# Editing an antibody Fv against a bacterial cyclase

The starting design is an antibody Fv that sits across helices, strands and loops of a cyclase from a Verrucomicrobiota bacterium.

Target: MTHLAAALKQRQKGDQSIMYILIRHKVTDFAKWKSVYHEHLPARQKAGLKEVHLLRNTENPNEVILLFSVEDLDKAQAFAASDDLRQAMQRAGVSDKPDVYFLE

Starting design: VH: QVQLQQSGPRLVRPSQTLSLTCAISGDPSKNRIYFWSWIRQSPSRGLEWLGRTLNVSPEENKYAVSVESRITVNPDTSRNQFTLQLNSVTPEDTALYYCARGEYLFYYSDPFDYWGQGTLVTVSS VL: QSALTQPASVSGSPGQSITISCTGTSSDVGFGGQYHWYQQHPDKAPKVLLYEVSKRASGVSSRFSGSKSGNTASLTISGLQAEDQADYHCQSTDSDGNEVFGGGTKLTVL

Backbone model:
């Protein structure tokens, strides 16, 4: 079991595919959210996430859509699960459950 | 199919450590973030979440304030299991203990979709 | 005291509709305001009934519905049947990221 788990993990890391994450969520105030998003850049950089698009719904400017490229899926998942991100999203005024898609 | 199978002692003396194990069978989806929790149930408190570990960030373990000074939840990925340790137990820790899984999506926790069979633990002299 | 408030018991007759409430403070439900509901029959583990306020788990009858107003979620069971007799639990995630359950509601079908 231990040797098989380690082998599978090594093989998964050897697959150097580029992936993307698409996120949609609503915020209470875009200007407030954008300020927190800007300040949180170092955490995203450490996670290997690069902004491809930051978009707003024209019919609801407080609905934000983000497309990130993913350099390292393990780091991106750890970031997505982090308490640092949870606190940042609360501070930023994220107001609904995000839709999140992992894409290739 | 994911299944959670619990094991551990059913009687613990006051001041000792309660230790339970939850064995996981079945393969979770590769690109998903799961949290693995311990939840207990008693007539006086109903269901009470105790703490969790995440499959991708065990350093981000989280514990309920009521037990945080006494609890550890440890993953053991080599044995596909996770454990509960609750130190310095009193009779008020008598409860039916469950392990459970949920999916974690950013700061939202999905519902607990798989539960263990439950272990009734009695704390008495 | 981090618990959601539910009535301790509710009763109804077969064919009737009943509603179970679940109320938290704003800190009890975080910014997302998401509630989940579990059904628990005697000697069984809880089972997901509704998630994200109003979405039904796989295999759950459309007789079960959910809604939310402010910090109060409601579970409604229409066309009450004998097998609906069970305990019902609500759950949210608080502003600190802790999972929070209600005290549970025993539903009796008369």
């Amino acid at each position: 079991m231990t040797h098989l788990a380690a082998a599978l993990k090594q093989r998964q890391k050897g697959d150097q595919s580029i992936m993307y994450i698409l996120i949609r969520h609503k915020v209470t105030d875009f200007a407030k959210w954008k300020s927190v998003y800007h300040e949180h850049l170092p955490a995203r950089q450490k996670a290997g996430l690069k902004e491809v698009h930051l978009l707003r719904n024209t019919e609801n400017p407080n609905e934000v859509i983000l497309l990130f490229s993913v350099e390292d899926l393990d780091k991106a998942q750890a970031f997505a699960a982090s308490d640092d991100l949870r606190q940042a999203m609360q501070r930023a005024g994220v107001s609904d459950k995000p839709d999140v898609y992992f894409l290739e | 199919q994911v299944q959670l199978q619990q094991s551990g002692p059913r009687l613990v003396r006051p001041s000792q450590t309660l230790s339970l194990t939850c064995a996981i069978s079945g393969d979770p989806s590769k690109n998903r973030i799961y949290f693995w929790s311990w939840i207990r149930q008693s007539p006086s408190r109903g269901l009470e979440w105790l703490g969790r570990t995440l499959n991708v960030s065990p350093e981000e373990n989280k514990y309920a304030v009521s037990v945080e000074s006494r609890i550890t939840v440890n993953p053991d990925t080599s044995r596909n299991q996770f454990t509960l340790q609750l130190n310095s137990v009193t009779p008020e820790d008598t409860a039916l203990y469950y392990c459970a899984r949920g999916e974690y999506l950013f700061y939202y926790s999905d519902p607990f979709d798989y539960w263990g069979q439950g272990t009734l633990v009695t704390v008495s002299s | 005291q981090s618990a959601l408030t539910q009535p301790a018991s509710v009763s109804g007759s077969p064919g009737q509709s009943i509603t179970i409430s679940c109320t938290g403070t704003s800190s009890d439900v975080g910014f997302g305001g998401q509630y989940h509901w579990y059904q628990q029959h005697p000697d069984k583990a809880p089972k997901v009934l509704l998630y994200e306020v109003s979405k039904r788990a796989s295999g759950v009858s459309s007789r079960f519905s959910g809604s939310k107003s402010g910090n109060t979620a409601s579970l409604t069971i229409s066309g009450l049947q004998a097998e609906d007799q069970a305990d019902y639990h609500c759950q949210s995630t608080d502003s600190d990221g802790n999972e929070v359950f209600g005290g549970g509601t025993k539903l009796t079908v008369l």

Binder residues are marked HC (heavy chain) or LC (light chain) and numbered sequentially along each chain; unmarked residues are the target's. Every verdict on binding comes from a predicted interface, so structures and outcomes alike are computed, not measured.

In CDR-H3, HC F106 rests against hydrophobic I23, A80, L85 and V100, while HC Y107 and HC Y108 lie along the target loop around D96. HC D110 and LC E52 form salt bridges with K97, and the CDR-L3 backbone hydrogen-bonds to R86.

## HC Y108W

HC Y108 lies against D96, K97 and P98, hydrogen-bonding to the backbone of D96 and K97. In your opinion, does tryptophan push predicted affinity up or down?

Up, and the edit is kept. Tryptophan touches the same residues without those hydrogen bonds, suggesting that broad aromatic cover matters more here than a hydroxyl.

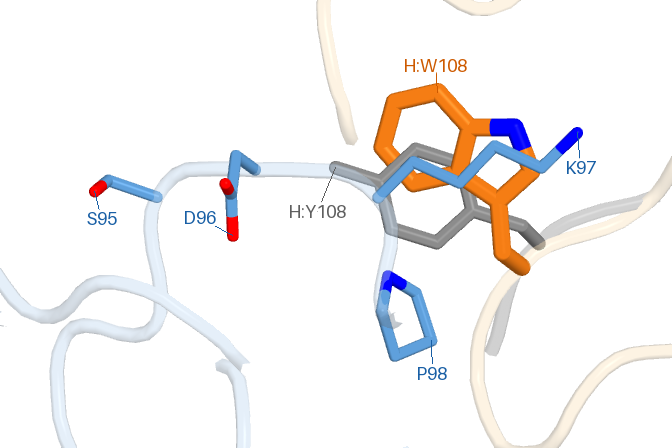
HC Y108W beside D96, K97 and P98, with the old side chain gray, the new one orange and target residues blue. Throughout, dashed lines are the polar contacts of just the one model drawn; a bond that most other predictions lack is treated as absent in the text.

## HC S57L, HC F106R and HC D110N

HC S57 touches A78, HC F106 occupies the hydrophobic patch, and HC D110 pairs with K97. What verdict describes this mutant's predicted effect on binding?

Decline. It is a large one, and the binder can no longer be placed reliably. Putting charge into an oily patch while removing a salt bridge is a plausible cause, though the edits cannot be separated.

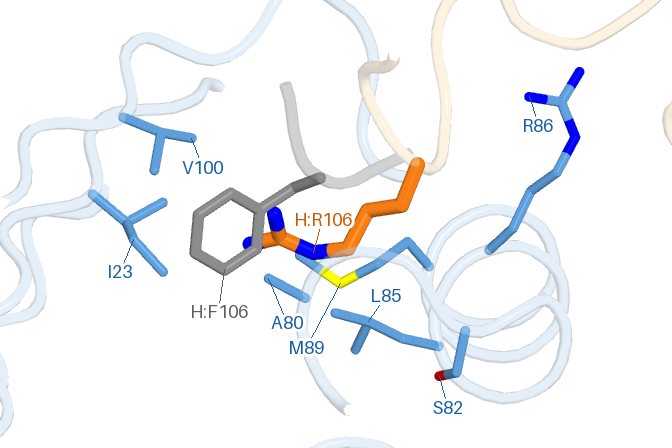
HC F106R with target I23, A80, L85 and V100.

## HC F106L

The HC F106 ring contacts I21, I23, A80, L85 and V100. Which direction does predicted binding move with leucine?

Downward. Leucine adds M89, P98 and a backbone hydrogen bond with A80 but loses I21, and HC Y107 loses its P98 contact and a hydrogen bond to H25. Leucine still suits the patch chemically, so the cost may lie in how the surrounding residues settle in this particular design.

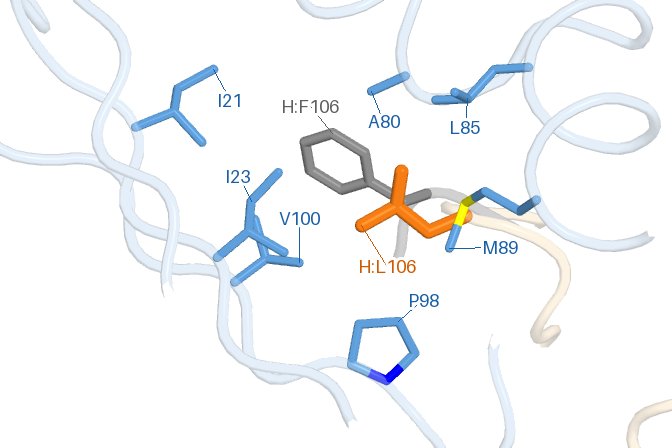
HC F106L among target I21, I23, M89 and V100.

## HC N31V, HC W108H and LC G97Q

HC N31 grazes I18 and F102, HC W108 covers D96 through P98, and LC G97 brushes R86. I'm curious: is this mutant predicted to hold the target more firmly than the best design so far?

No, far less firmly. HC V31 reaches M19 and F102 and LC Q97 hydrogen-bonds to R86, but the binder shifts. HC H108 loses D96, and HC Y107 loses H25, V94 and P98. A loosened CDR-H3 probably outweighs the gains.

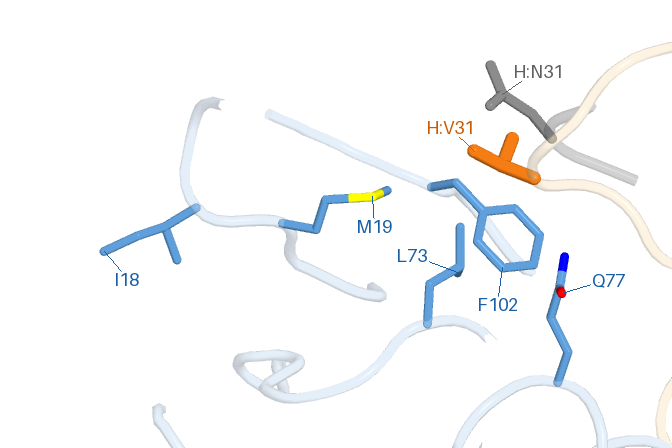
HC N31V near target M19, Q77 and F102.

## LC F31Y

LC F31, in CDR-L1, leans on Q90. How would adding a hydroxyl change modelled engagement with the target?

It weakens engagement. Tyrosine keeps Q90 and adds V94, so the contacts do not explain the drop.

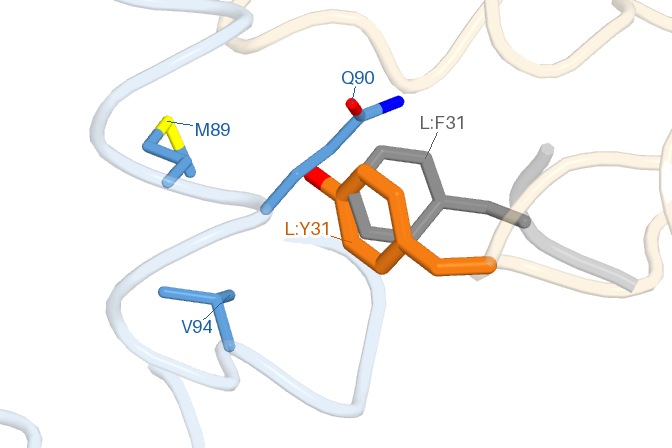
LC F31Y beside target M89, Q90 and V94.

## HC E60Y, HC W108Y and LC F31Y

HC E60 touches S82 and hydrogen-bonds to the D83 backbone, HC W108 covers the D96 loop, and LC F31 meets Q90. True or false: these edits change predicted binding very little?

False; it deteriorates sharply. HC Y108 and LC Y31 bond to the backbone of D96 and V94 respectively, but HC Y60 loses the D83 bond and HC Y107 loses H25. Tyrosine has already fared worse at both HC 108 and LC 31, so several costs probably accumulate.

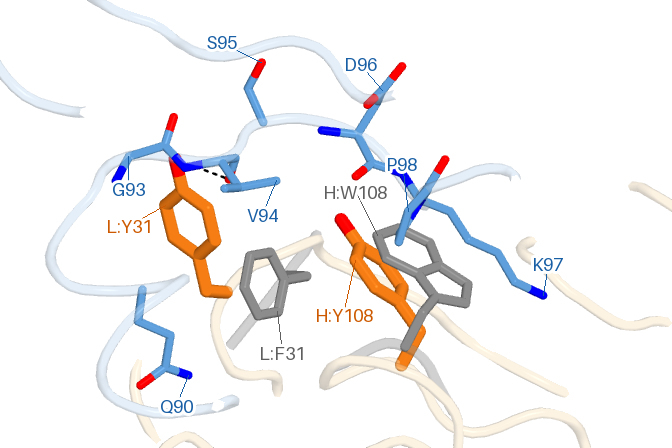
HC W108Y and LC F31Y with target Q90, V94, D96 and K97.

## LC G97L

LC G97, in CDR-L3, only skims R86. Would you say leucine pushes predicted affinity up or down?

Down, by a lot. Leucine settles against R86, but HC Y107 loses H25 and P98, and LC E52 fits less closely against K97. Glycine's small size or flexibility may be what lets the neighbouring loops seat properly.

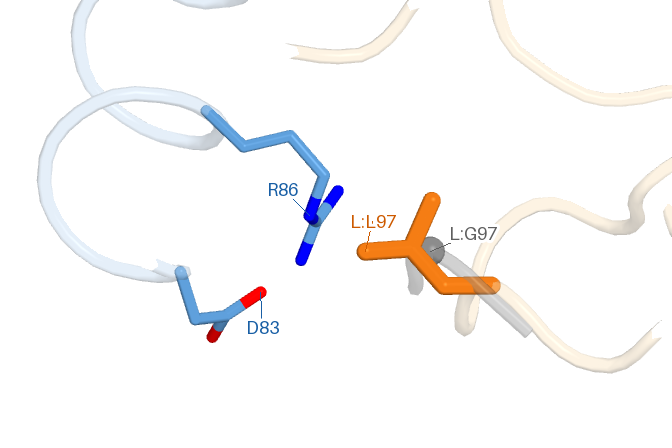
LC G97L near target D83 and R86.

## HC L54Q

HC L54, in CDR-H2, makes glancing contact with A81. What is the predicted binding consequence of glutamine?

None. Glutamine hydrogen-bonds to the A81 backbone, and HC I33 also reaches A81. The new bond may only repay the cost of taking an amide out of water. The edit is not kept.

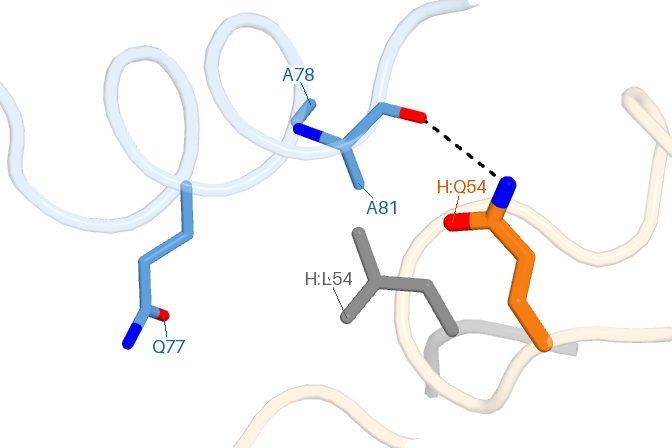
HC L54Q beside target Q77, A78 and A81.

## HC E60K and LC E52W

HC E60 bonds to the D83 backbone, and LC E52 pairs with K97. Which way does computed binding move when both glutamates go?

Steeply downward. HC K60 merely grazes A78, LC W52 touches K97 without a salt bridge, and LC D96 loses its backbone bond to R86. Losing these polar anchors together is the likely reason.

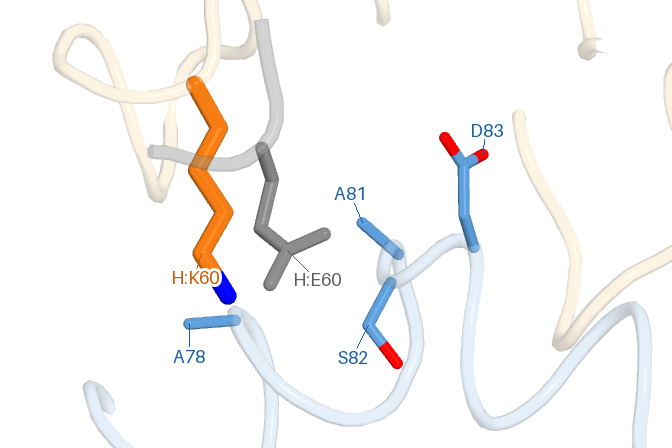
HC E60K with target A78, S82 and D83.

## HC L54M and HC Y107L

HC L54 brushes A81. HC Y107 lies against R86, M89, V94 and P98 and hydrogen-bonds to H25 and the D96 backbone. Do you expect the modelled mutant to grip more firmly than the best design so far?

No, less firmly. HC M54 contacts A78 and A81, but HC L107 reaches only R86, M89 and Q90, with no hydrogen bonds. Leucine lacks tyrosine's length and hydroxyl, which probably matters, although neither edit is tested alone.

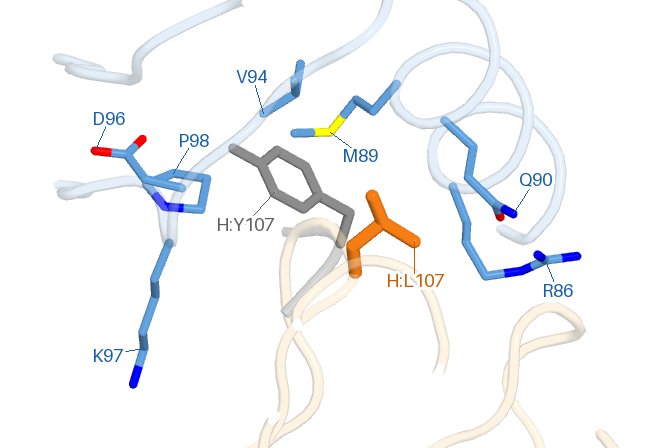
HC Y107L among target R86, M89, V94 and D96.

## HC E60Y, HC L105T and LC F31Y

HC E60 holds S82 and D83, HC L105 now skims K97 and P98, and LC F31 meets Q90. How would these edits change predicted engagement?

They weaken it greatly. HC T105 sits closer to K97 and P98, and LC Y31 bonds to the backbone of V94 and S95. However, HC Y60 trades its partners for A78, and LC S95 and LC D96 lose their bonds to R86. The new contacts apparently cannot replace the old.

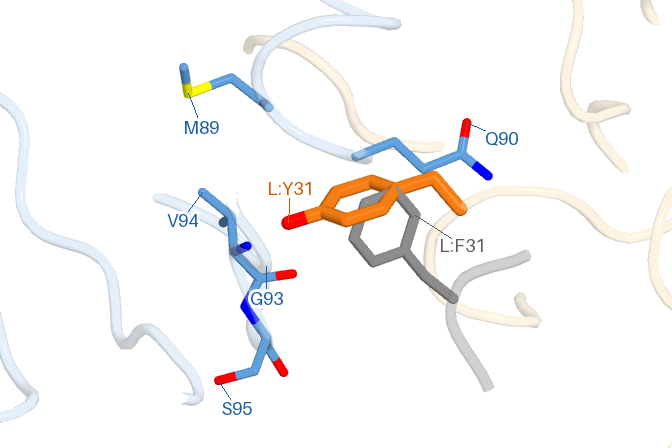
LC F31Y alongside target Q90, V94 and S95.

## HC N31Y, HC E59G and HC L105I

HC N31, in CDR-H1, hardly reaches I18 and F102, HC E59 has no stable contact, and HC L105 skims K97 and P98. True or false: predicted binding differs very little from that of the best design so far?

False; it improves, and all three edits are carried forward. HC Y31 lies against M19, L73 and F102, its backbone and that of HC K30 bond to Q77, and HC I105 meets V100. Better hydrophobic coverage is a reasonable explanation, but no single edit can take the credit.

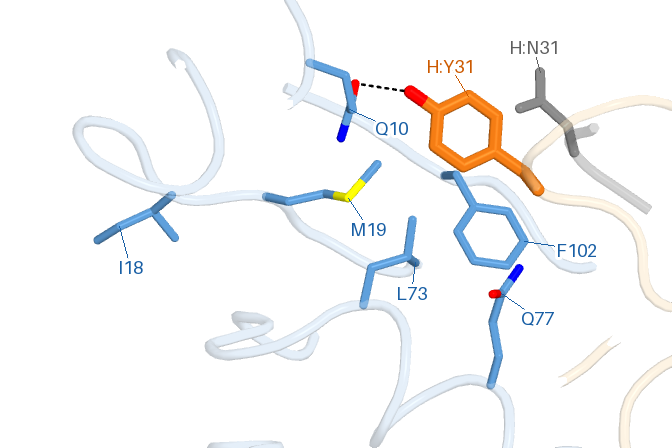
HC N31Y with target M19, L73, Q77 and F102.

## HC Y31H and HC V56A

HC Y31 covers M19, L73 and F102, while HC V56 rests on Q77. What is your view: do smaller side chains send predicted affinity up or down?

Down. HC H31 touches only I18, HC A56 grazes L8, and the CDR-H1 backbone bonds to Q77 vanish. Bulk in this region seems to help hold the loop against the target.

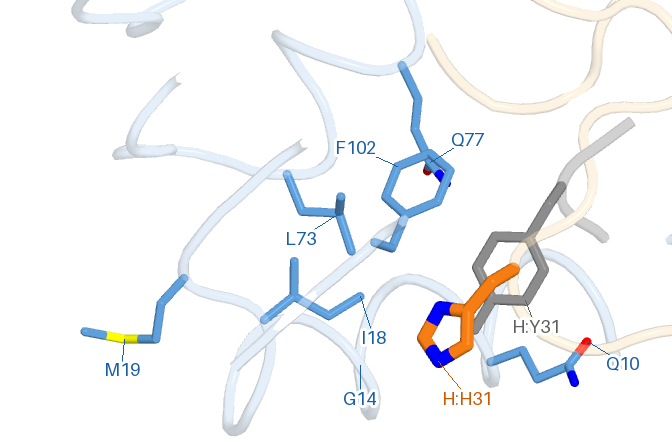
HC Y31H near target I18, M19, L73 and F102.

## HC E60N, HC Y104F and HC I105E

HC E60 bonds to D83, HC Y104 touches A81, and HC I105 touches V100. Which verdict sums up the predicted change in binding?

Decline. HC F104 keeps A81, but HC N60 loses S82 and D83, and HC E105 leaves V100 for K97. An extra acid near that lysine apparently does not make up for the lost hydrogen bond and hydrophobic contact.

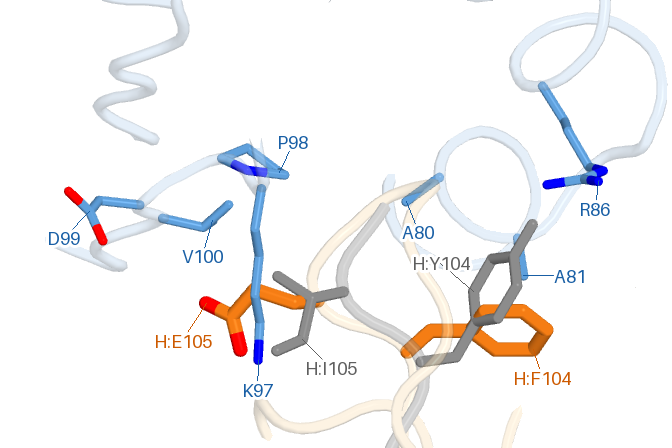
HC I105E and HC Y104F with target A81, K97 and V100.

## HC R32T, HC E60Y and LC F31W

HC R32 brushes Q77, HC E60 bonds to D83, and LC F31 now contacts M89, Q90 and V94. In which direction does modelled binding move?

Downward. HC T32 has no lasting contact, HC Y60 touches A78, A81 and S82 without the D83 bond, and LC W31 moves to R86. The missing bond and the displaced ring may both contribute.

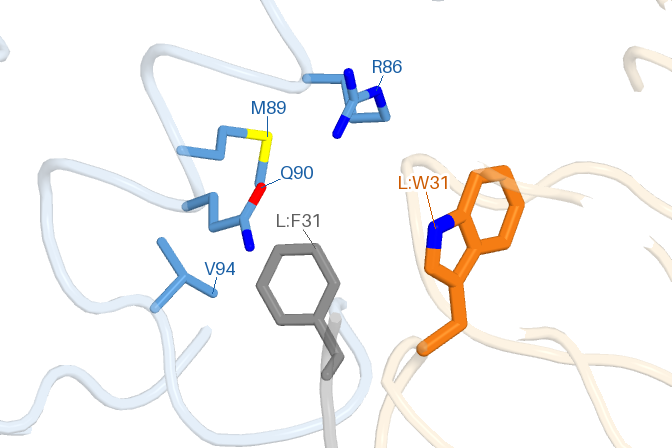
LC F31W among target R86, M89, Q90 and V94.

## HC L54F and HC F106L

HC L54 only grazes A81, while HC F106 contacts I21, I23, A80 and V100. I'd value your guess: is the target predicted to be bound more firmly than by the best design so far?

Yes, more firmly, and both edits stay. HC F54 rests on A81, HC L106 exchanges I21 for P98, and HC Y107 bonds to the D96 backbone while losing H25. HC F106L alone hurts in the earlier design, so either HC F54 outweighs its cost or the changed surroundings suit leucine better.

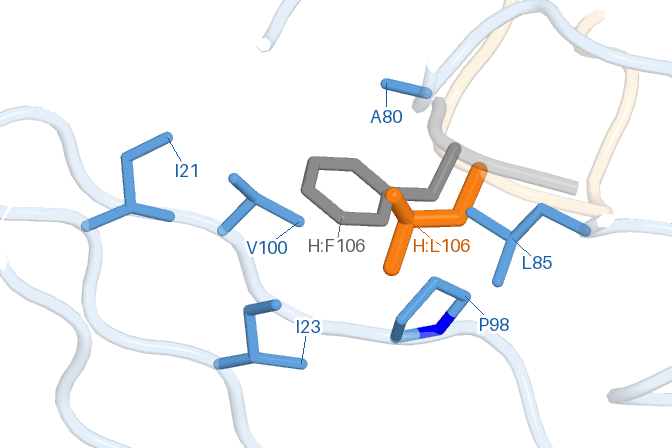
HC F106L with target I21, I23, P98 and V100.

## HC P58L, HC D110L and LC F31Y

HC P58 has no consistent contact, HC D110 pairs with K97, and LC F31 lies against M89, Q90 and V94. How would this mutant alter computed engagement?

It weakens engagement. HC L58 skims A78, LC Y31 gains bonds to the target backbone but loses M89, and HC L110 gives up the salt bridge. K97 also ends up near the positive LC K55, so poorer charge pairing probably contributes.

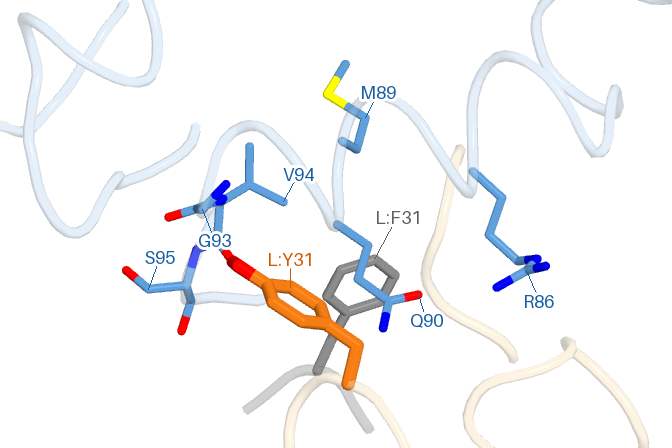
LC F31Y beside target M89, G93 and V94.

## HC P28S, HC N55F and HC S109F

These positions, one in each heavy-chain CDR, make no sustained contact with the target. True or false: editing them changes predicted binding very little?

False; it improves, and the edits are kept. Only HC F109 gains a direct contact, with R86, whose flat, charged end can favor an aromatic ring. Elsewhere HC L106 gains M89, and HC K62 loses both a salt bridge with D83 and an unfavorable approach to R86. The new ring is a plausible contributor, but the other edits may act through loop shape.

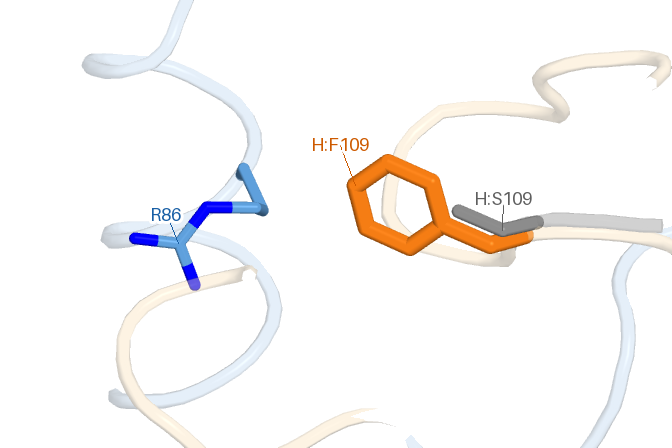
HC S109F next to target R86.

## The final design

This last mutant is the best overall, with a confidently modelled interface and far better predicted binding than the start. All its edits are in HC: P28S, N31Y, L54F, N55F, E59G, L105I, F106L, Y108W and S109F.

Final design: VH: QVQLQQSGPRLVRPSQTLSLTCAISGDSSKYRIYFWSWIRQSPSRGLEWLGRTFFVSPGENKYAVSVESRITVNPDTSRNQFTLQLNSVTPEDTALYYCARGEYILYWFDPFDYWGQGTLVTVSS VL: QSALTQPASVSGSPGQSITISCTGTSSDVGFGGQYHWYQQHPDKAPKVLLYEVSKRASGVSSRFSGSKSGNTASLTISGLQAEDQADYHCQSTDSDGNEVFGGGTKLTVL

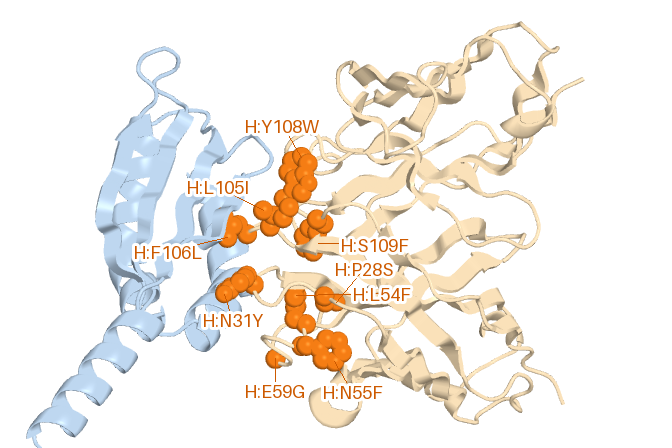
The final complex, with the target pale blue, the binder pale orange and side chains that differ from the start as orange spheres.

## What this target wants

The predictions favor a hydrophobic, aromatic CDR-H3: isoleucine at HC 105, phenylalanine or leucine at HC 106 (depending on context) against I23 and V100, and HC Y107 and HC W108 along the D96 loop. They also favor designs with rings around that core, namely HC Y31 on M19, L73 and F102, HC F54 on A81, and HC F109 on R86. Of the retained edits, only HC Y108W is shown to help on its own.

The favored polar anchors are HC D110 and LC E52 around K97, HC E60 at the D83 backbone, and binder backbone bonds to Q77 and R86. Every mutant replacing one of those acids fares worse, though always alongside other edits.

The predictions argue against bulk at LC G97, tyrosine in place of LC F31 and, less certainly, charge at HC 105 or HC 106. An added hydrogen bond or contact is no guarantee of better predicted binding, especially when existing ones are disturbed.